# Refining a nanobody against an archaeal RNA-binding protein, one candidate at a time

The target is an RNA-binding protein from a Thermoplasmata archaeon; the sequence shown may be one domain of it.

Target sequence: MATGPAHVLEQALHQRVSLVLKDGRTISGELLGMDEHLNLVLDHSEETTAERTRRLGRLIVRGSSITSLFAPGGMPAKAP

Starting nanobody, numbered sequentially from its first residue: EVQLQASGGGLVQPGGSLRLSCAASGITVSDAQMSWYRQAPGKQREVVATILSSGSTKYQDSVEGRFTISRDMAKNTVYLQMNSLKPEDTAVYFCNALAMGGSVSDYWGQGTQVTVSS

Co-folded model of the target and the binder:
Amino acid sequence: MATGPAHVLEQALHQRVSLVLKDGRTISGELLGMDEHLNLVLDHSEETTAERTRRLGRLIVRGSSITSLFAPGGMPAKAP
Amino acid sequence: EVQLQASGGGLVQPGGSLRLSCAASGITVSDAQMSWYRQAPGKQREVVATILSSGSTKYQDSVEGRFTISRDMAKNTVYLQMNSLKPEDTAVYFCNALAMGGSVSDYWGQGTQVTVSS
Repeated sequence: MATGPAHVLEQALHQRVSLVLKDGRTISGELLGMDEHLNLVLDHSEETTAERTRRLGRLIVRGSSITSLFAPGGMPAKAP
Repeated sequence: EVQLQASGGGLVQPGGSLRLSCAASGITVSDAQMSWYRQAPGKQREVVATILSSGSTKYQDSVEGRFTISRDMAKNTVYLQMNSLKPEDTAVYFCNALAMGGSVSDYWGQGTQVTVSS
């Protein structure tokens, strides 16, 4: 792979990202921060399930909990 | 106790340059994600530049190529070099540290005013 997960996340900093967690939840939020262990801080986050969308605010997501990440390219992050 | 002391603001003509400094104590700048934010009158605070603990940097599109974030580990200080300043860059600039060891803590310095005006 030409690009690792840390590189993809660095490019998405301050932008809205979507994560699929190992428990199947989809979380979206503005990527506020990340560390070298891929622990992420999301802001204005929302959880989406088949039944509903829930606003979660600011949260930490541990890298070990993530199955998939979607990060849109190069656009500046916007508050919701 | 974590303290961030921002300085270096001032009045400058369009096209000019300024260098902001953020001296940190109680935290090592290389162990945190450090950012500069700005807030113009009547606008929401927005991120301008970020340097990750790894040293990787990211800039708001409107300042990329003109602004540079950097750190001096010996002085435990973060800088924002601002070149080719425009009236639109007029704002109060804030230094931010995001520490993610165990729990998330973010710390804010007091602002320093940058005014770009003829």

Every structure and every outcome described here was computed; no assay was run, so nothing below is a measurement of binding.

## 1. Tyrosine in place of Lys58

The reference, meaning the best design so far, was at this point the starting nanobody. The first candidate carried a single mutation, tyrosine in place of Lys58. This residue sits in CDR2, the second of the nanobody's three binding loops, where the lysine side chain lay against the target's Gln11 and Leu13.

The sequence containing Tyr58 was predicted to bind the target more loosely, so the reference stayed as it was. The model did not settle on a reliable placement for the new side chain, which leaves no contacts to compare. A plausible reason is that a rigid aromatic ring could not replace lysine's long, flexible, positively charged chain.

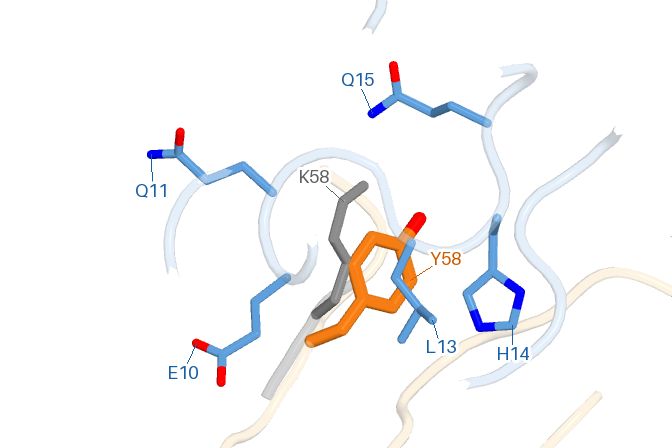
Tyrosine in place of the binder's Lys58, with the target's Glu10, Gln11, Leu13, His14 and Gln15; the old side chain is gray, the new one orange and the target's residues blue. Throughout, dashed lines are the polar contacts of just the one model drawn; the text counts only contacts that most of the models share.

## 2. Tryptophan in place of Thr50, asparagine in place of Ser56, valine in place of Met100, glutamate in place of Val104

This candidate changed two CDR2 residues and two in CDR3. In the reference, Thr50 packed against the target's Leu13 and hydrogen-bonded to His14, while Ser56 hydrogen-bonded to Glu10. Met100 reached a group of target residues, Gly33, Met34, Asp35 and Val41, and Val104 rested on Val41 and Ile60.

The affinity conferred by these four mutations was predicted to trail that of the reference, which was kept. Trp50 still packed against Leu13 and His14 but lost the hydrogen bond. Asn56 kept the bond to Glu10, and Val100 held its neighbors and added Asn39. Glu104 kept Ile60 but lost Val41. Placing a charged side chain beside oily residues is a likely cost, though the four mutations came together and none can be blamed alone.

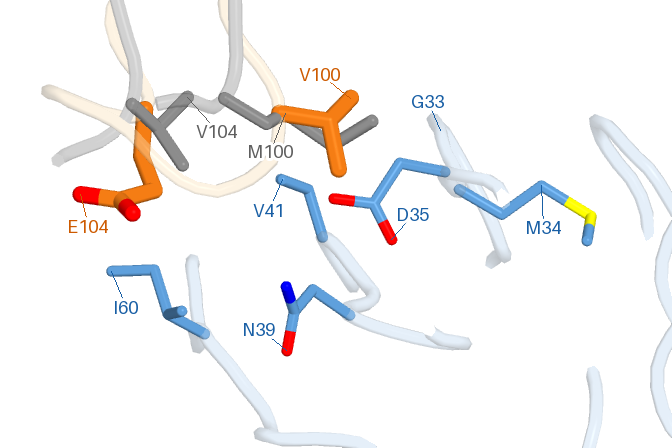
Valine in place of the binder's Met100 and glutamate in place of Val104, with the target's Gly33, Met34, Asp35, Asn39, Val41 and Ile60.

## 3. Tryptophan in place of Gln33, alanine in place of Ser103

Gln33 is in CDR1, and its side chain hydrogen-bonded to the target's backbone at Leu32 and Met34. Ser103, in CDR3, had no lasting contact with the target.

Trp33 with Ala103: by prediction, a much worse binder. The reference did not change. Neither new residue could be placed with confidence. Tryptophan is far bulkier than glutamine and cannot be assumed to fit the same space, which may explain much of the loss, but the pair was not separated.

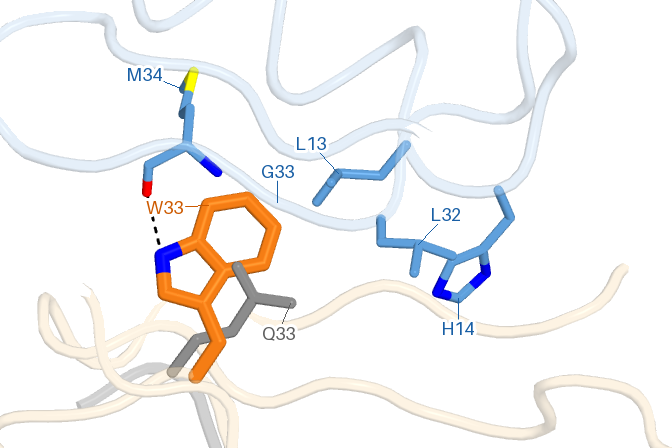
Tryptophan in place of the binder's Gln33, with the target's Leu13, His14, Leu32, Gly33 and Met34.

## 4. Threonine in place of Ser56

Here Ser56 was changed alone. In the reference this CDR2 serine hydrogen-bonded to the target's Glu10.

Computed affinity with Thr56: no real departure from the reference, which was therefore retained. The threonine packed against Glu10 instead of hydrogen-bonding to it. The extra methyl group may have repaid in contact what was lost in polarity.

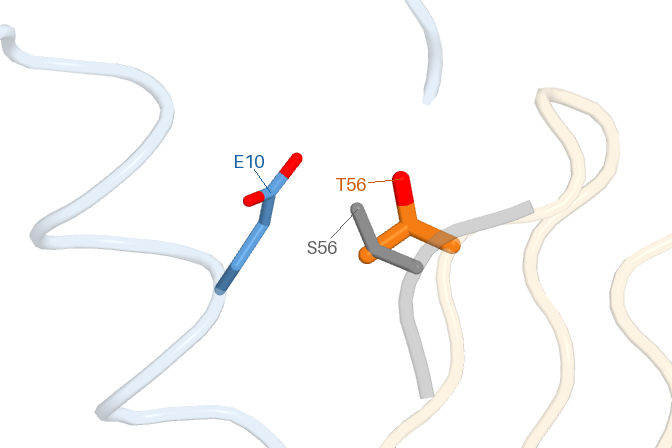
Threonine in place of the binder's Ser56, with the target's Glu10.

## 5. Tyrosine in place of Ser35

Ser35 lies in CDR1 and made only a glancing contact with the target's His14.

The model said that Tyr35 severely weakens the interface with the target, and the reference stood. The predicted complex was too uncertain to yield contacts for the tyrosine. Size is the simplest explanation: a large ring replaced one of the smallest side chains, probably where there was little room for it.

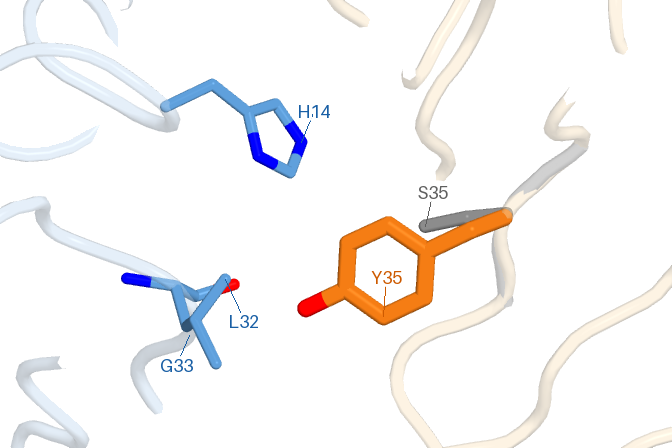
Tyrosine in place of the binder's Ser35, laid onto the earlier design's pose, with the target's His14, Leu32 and Gly33.

## 6. Methionine in place of Leu52, aspartate in place of Ser54

Both positions are in CDR2. Leu52 packed against the target's Glu10 and Met34, whereas Ser54 had no steady partner.

It would seem, from the prediction, that these two mutations together leave affinity for the target much lower. The reference was not replaced. No trustworthy position emerged for either residue. The aspartate added negative charge to a loop whose neighboring residues met the target's Glu10 and Glu36, so repulsion is a reasonable suspicion, but the methionine may have contributed too.

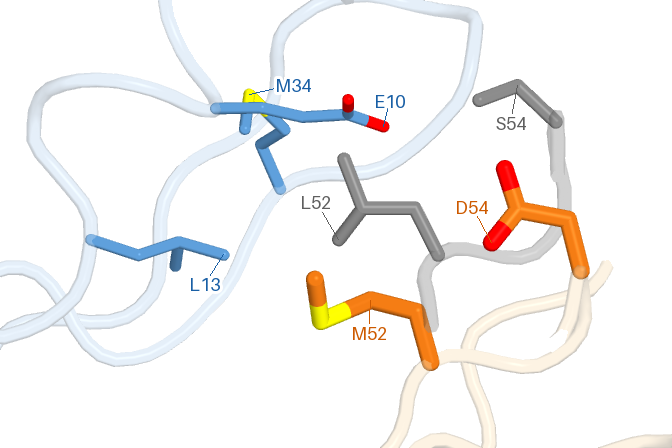
Methionine in place of the binder's Leu52 and aspartate in place of Ser54, with the target's Glu10, Leu13 and Met34.

## 7. Asparagine in place of Leu98

Leu98, at the start of the CDR3 contacts, packed against the target's Leu32, one oily side chain against another.

The sequence containing Asn98 was predicted to bind the target far more loosely, and the reference was kept. The asparagine's contacts could not be read from the uncertain model. The likely reason is polarity: asparagine is a poor partner for a leucine.

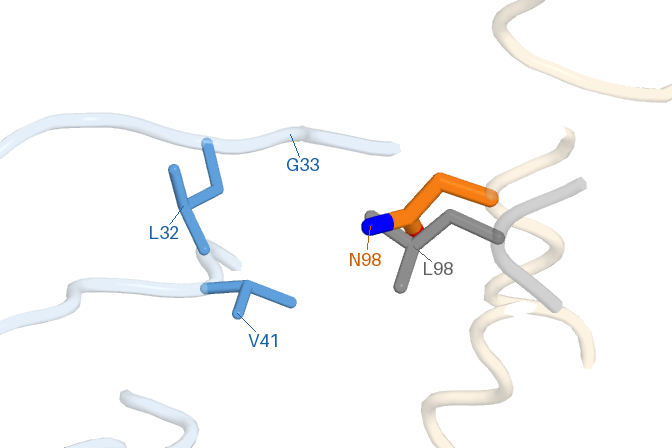
Asparagine in place of the binder's Leu98, with the target's Leu32, Gly33 and Val41.

## 8. Proline in place of Leu52

This candidate returned to Leu52, now mutated alone. The leucine still packed against the target's Glu10 and Met34.

The affinity conferred by Pro52 was predicted to trail that of the reference by a wide margin, so nothing was carried forward. The model gave no dependable pose for the proline. Proline is smaller than leucine and stiffens the backbone, either of which could disturb this loop.

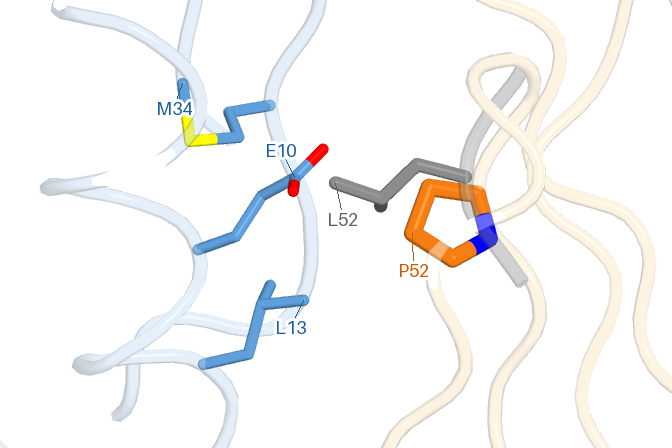
Proline in place of the binder's Leu52, with the target's Glu10, Leu13 and Met34.

## 9. Tyrosine in place of Ser54

Ser54, in CDR2, was also revisited by itself. It had no steady contact with the target in the reference.

Tyr54: by prediction, a better binder, and this candidate became the new reference. The tyrosine hydrogen-bonded to the target's Glu10 and packed against Glu10, Asp35 and Glu36. Its side chain offers both a broad ring and a polar hydroxyl, without adding negative charge beside these acidic residues, which probably accounts for the gain.

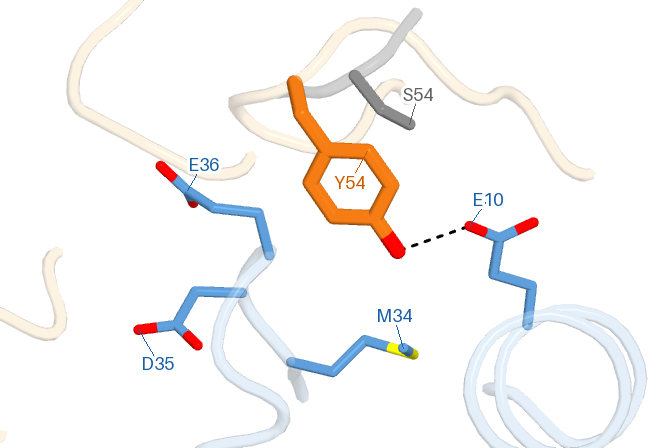
Tyrosine in place of the binder's Ser54, with the target's Glu10, Met34, Asp35 and Glu36.

## 10. Threonine in place of Ser56, glutamate in place of Asp106

Ser56 again hydrogen-bonded to the target's Glu10. Asp106, in CDR3, formed a salt bridge with the target's Arg58.

Computed affinity with Thr56 and Glu106: an improvement over the reference, so both mutations were carried forward. Thr56 packed against Glu10, and Glu106 preserved the salt bridge, since it has the same charge on a longer chain. The contacts do not show clearly where the gain came from. Thr56 alone had made no real difference earlier, but that was before Tyr54 was present, so the credit remains shared.

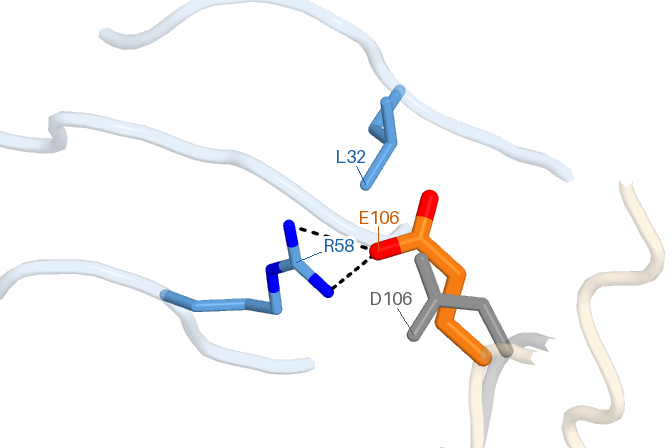
Glutamate in place of the binder's Asp106, with the target's Leu32 and Arg58.

## 11. Serine in place of Tyr54, serine in place of Thr56

This candidate restored the starting residues at two CDR2 positions while keeping Glu106. In the reference, Tyr54 hydrogen-bonded to the target's Glu10 and packed against Glu10, Asp35 and Glu36, and Thr56 packed against Glu10.

The model said that the two serines weaken the interface with the target, and the reference held. Ser54 had no lasting contact, and Ser56 only grazed Glu10. Two small side chains gave up most of the contact with this acidic patch, which likely explains the decline, though their separate shares are unknown.

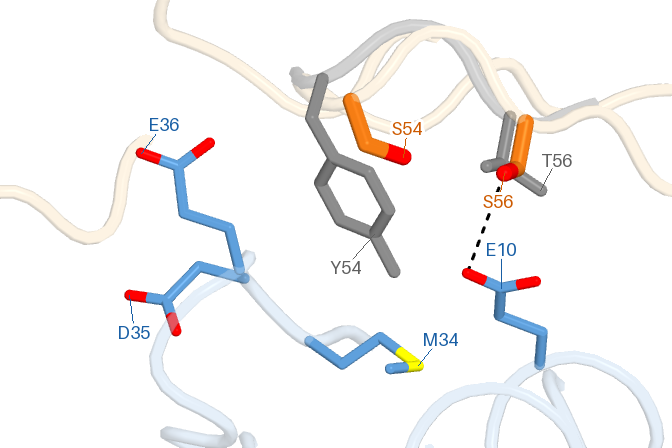
Serine in place of the binder's Tyr54 and Thr56, with the target's Glu10, Met34, Asp35 and Glu36.

## 12. Phenylalanine in place of Gln33, threonine in place of Ser53, aspartate in place of Gly102, isoleucine in place of Val104

These mutations spanned all three loops. Gln33 hydrogen-bonded to the target's backbone at Leu32 and Met34, and Val104 packed against Val41 and Ile60. Ser53, in CDR2, and Gly102, in CDR3, had no steady contact in the reference.

It would seem, from the prediction, that this set leaves affinity for the target higher, and the candidate became the new reference. Phe33 packed against Gly33 and Met34. Ile104 kept Val41 and Ile60 and added Arg58 and Leu59. Thr53 made slight contact with Met34, Asp35 and Glu36, as did Asp102 with Ile60 and Arg62. Elsewhere, the binder's Leu52 exchanged Glu10 and Met34 for Leu13, Met100 gained Ile60, and Lys58 lost a hydrogen bond to the backbone of Leu13. Greater oily contact at positions 33 and 104 is the likeliest source of the gain, but this candidate cannot divide the credit.

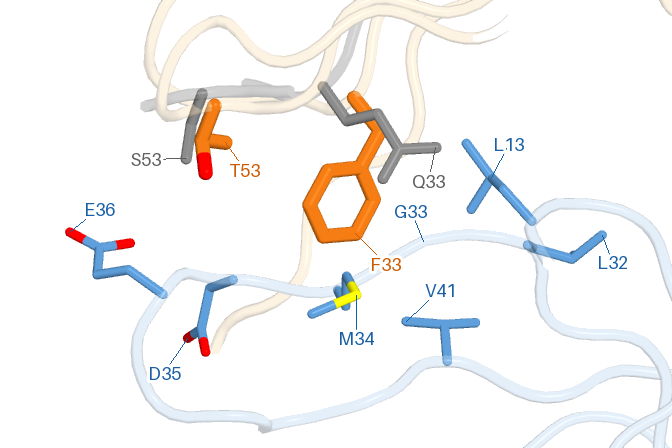
Phenylalanine in place of the binder's Gln33 and threonine in place of Ser53, with the target's Leu13, Leu32, Gly33, Met34, Asp35, Glu36 and Val41.

## 13. Arginine in place of Lys58, threonine in place of Ile104

Lys58 packed against the target's Gln11 and Leu13. Ile104 packed against Val41, Arg58, Leu59 and Ile60.

The sequence containing Arg58 and Thr104 was predicted to bind the target far more loosely, so the reference remained. The binder's Arg58 kept its packing on Leu13 and hydrogen-bonded to the backbone of Gln11. Thr104 kept only Ile60. The smaller, more polar threonine probably cost oily contact, but the arginine's effect was not isolated.

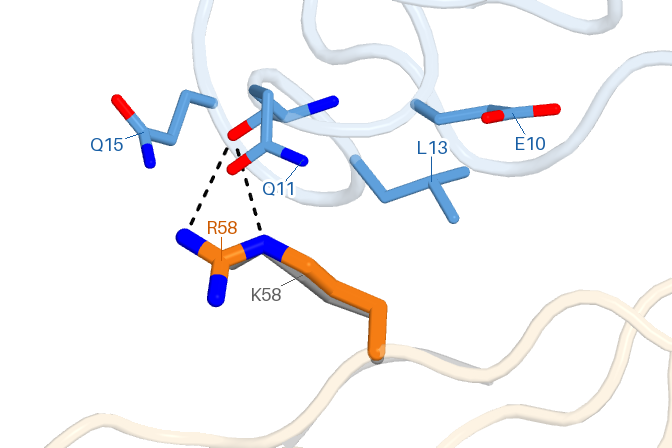
Arginine in place of the binder's Lys58, with the target's Glu10, Gln11, Leu13 and Gln15.

## 14. Serine in place of Phe33

This single mutation tested CDR1 position 33, where the phenylalanine packed against the target's Gly33 and Met34.

The affinity conferred by Ser33 was predicted to trail that of the reference, which was retained. The serine only brushed Gly33 and Met34. The binder's Leu52 and Met100 both picked up contact with Met34, while Met100 lost Asp35. These shifts evidently did not compensate, and the missing aromatic bulk is the probable reason.

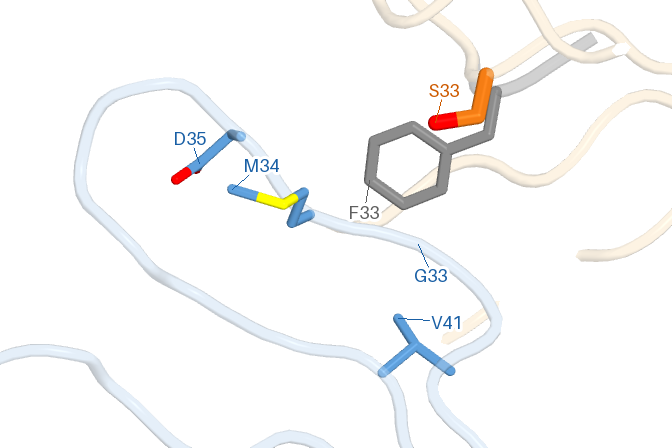
Serine in place of the binder's Phe33, with the target's Gly33, Met34, Asp35 and Val41.

## 15. Asparagine in place of Phe33, serine in place of Lys58, aspartate in place of Gly101, alanine in place of Ile104

Phe33 packed against the target's Gly33 and Met34, Lys58 against Gln11 and Leu13, and Ile104 against Val41, Arg58, Leu59 and Ile60. Gly101, in CDR3, used its backbone to hydrogen-bond to Arg62.

Asn33, Ser58, Asp101 and Ala104 together: by prediction, a worse binder. The reference stayed in place. Asn33 hydrogen-bonded to the backbone of Met34, Ser58 lightly touched Glu10 and Leu13, and Asp101 lightly touched Ile60. Ala104 kept Val41 and Ile60, with a backbone hydrogen bond to Arg58. Leu52 gained Met34; Met100 gained Gly33 and Met34 but lost Asp35, Asn39 and Ile60. Smaller side chains at 33, 58 and 104 probably left less contact, although the four effects cannot be separated.

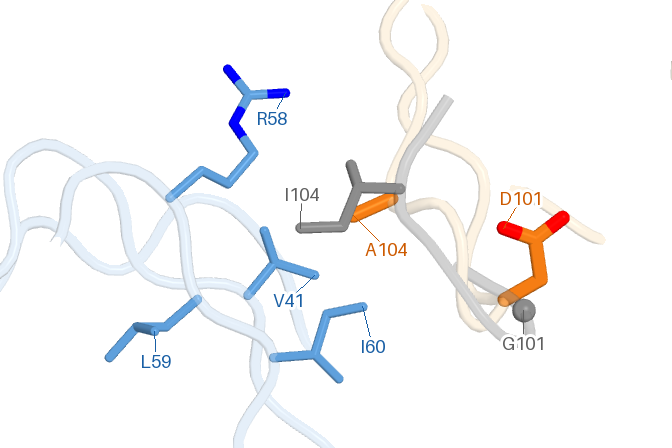
Alanine in place of the binder's Ile104 and aspartate in place of Gly101, with the target's Val41, Arg58, Leu59 and Ile60.

## 16. Proline in place of Leu52, on the newer reference

The proline mutation was repeated in a changed setting. Leu52 now packed against the target's Leu13.

Computed affinity with Pro52: a steep decline from the reference, which again stayed unchanged. Pro52 still met Leu13, but the whole pose shifted. The binder's Phe33 gained Leu13, Tyr37 gained a hydrogen bond to Arg58, and Val47 gained Leu32. In exchange, Thr50 lost Leu13, and Tyr54 lost both its hydrogen bond to Glu10 and its packing on Asp35. Proline's rigidity may have disturbed the loop that carries Thr50 and Tyr54.

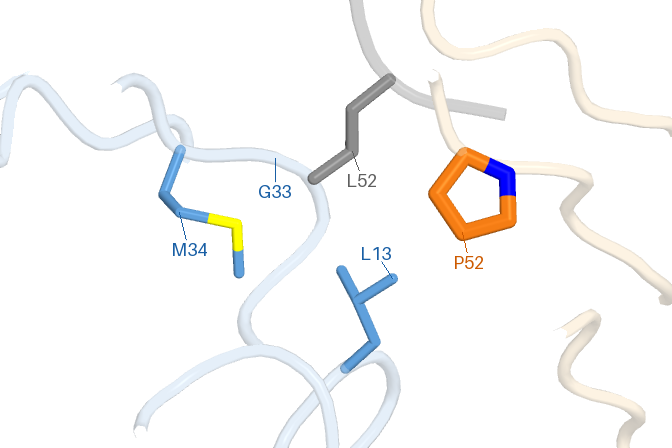
Proline in place of the binder's Leu52, with the target's Leu13, Gly33 and Met34.

## The best design

The overall best was the candidate from section 12, predicted to bind far better than the starting nanobody. It differs from the start by Phe33, Thr53, Tyr54, Thr56, Asp102, Ile104 and Glu106.

Final sequence: EVQLQASGGGLVQPGGSLRLSCAASGITVSDAFMSWYRQAPGKQREVVATILTYGTTKYQDSVEGRFTISRDMAKNTVYLQMNSLKPEDTAVYFCNALAMGDSISEYWGQGTQVTVSS

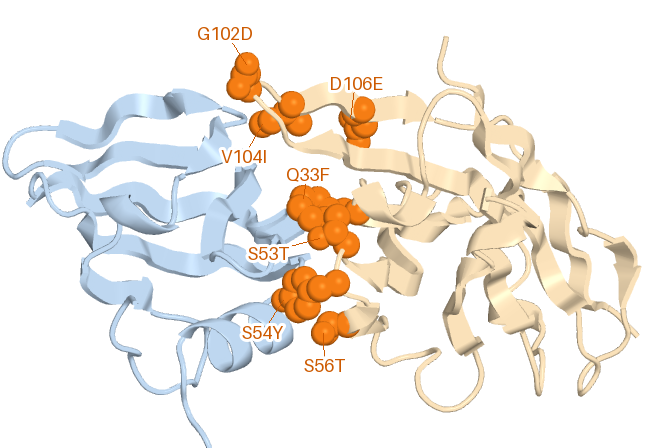
The whole final complex, with the target in pale blue, the binder in pale orange and the side chains that differ from the start as orange spheres.

## What this target wants from a binder

The predictions favor a binder that matches oily side chains to the target's oily surface and polar or charged ones to its charged edges. In CDR3, Leu98 should stay oily against Leu32, since asparagine there was predicted to be very costly. Position 104 appears to want a branched, oily side chain such as isoleucine against Val41 and Ile60; glutamate, threonine and alanine all appeared in weaker candidates, though always with other mutations. Met100 spans the same region, and its one replacement, valine, was never tested alone. An acid at 106 maintains the salt bridge with the target's Arg58, and both aspartate and glutamate can do so.

In CDR1, position 33 favored phenylalanine over serine in a direct comparison. Tryptophan and asparagine also fared poorly there, but in combinations. Position 35 should remain small.

In CDR2, Tyr54 suits the acidic patch of Glu10, Asp35 and Glu36, while adding another acid there is a doubtful choice. Leu52 is best left alone: proline was predicted to be much worse in two different settings, and methionine did badly alongside aspartate. Lys58 also merits keeping, as tyrosine alone was unfavorable and arginine and serine appeared only in weaker combinations. Position 56 is more forgiving, with serine and threonine nearly equal in the one direct comparison.

The broader lesson is that new contacts do not guarantee a better prediction. Several weaker candidates gained some, but lost well-matched contacts elsewhere.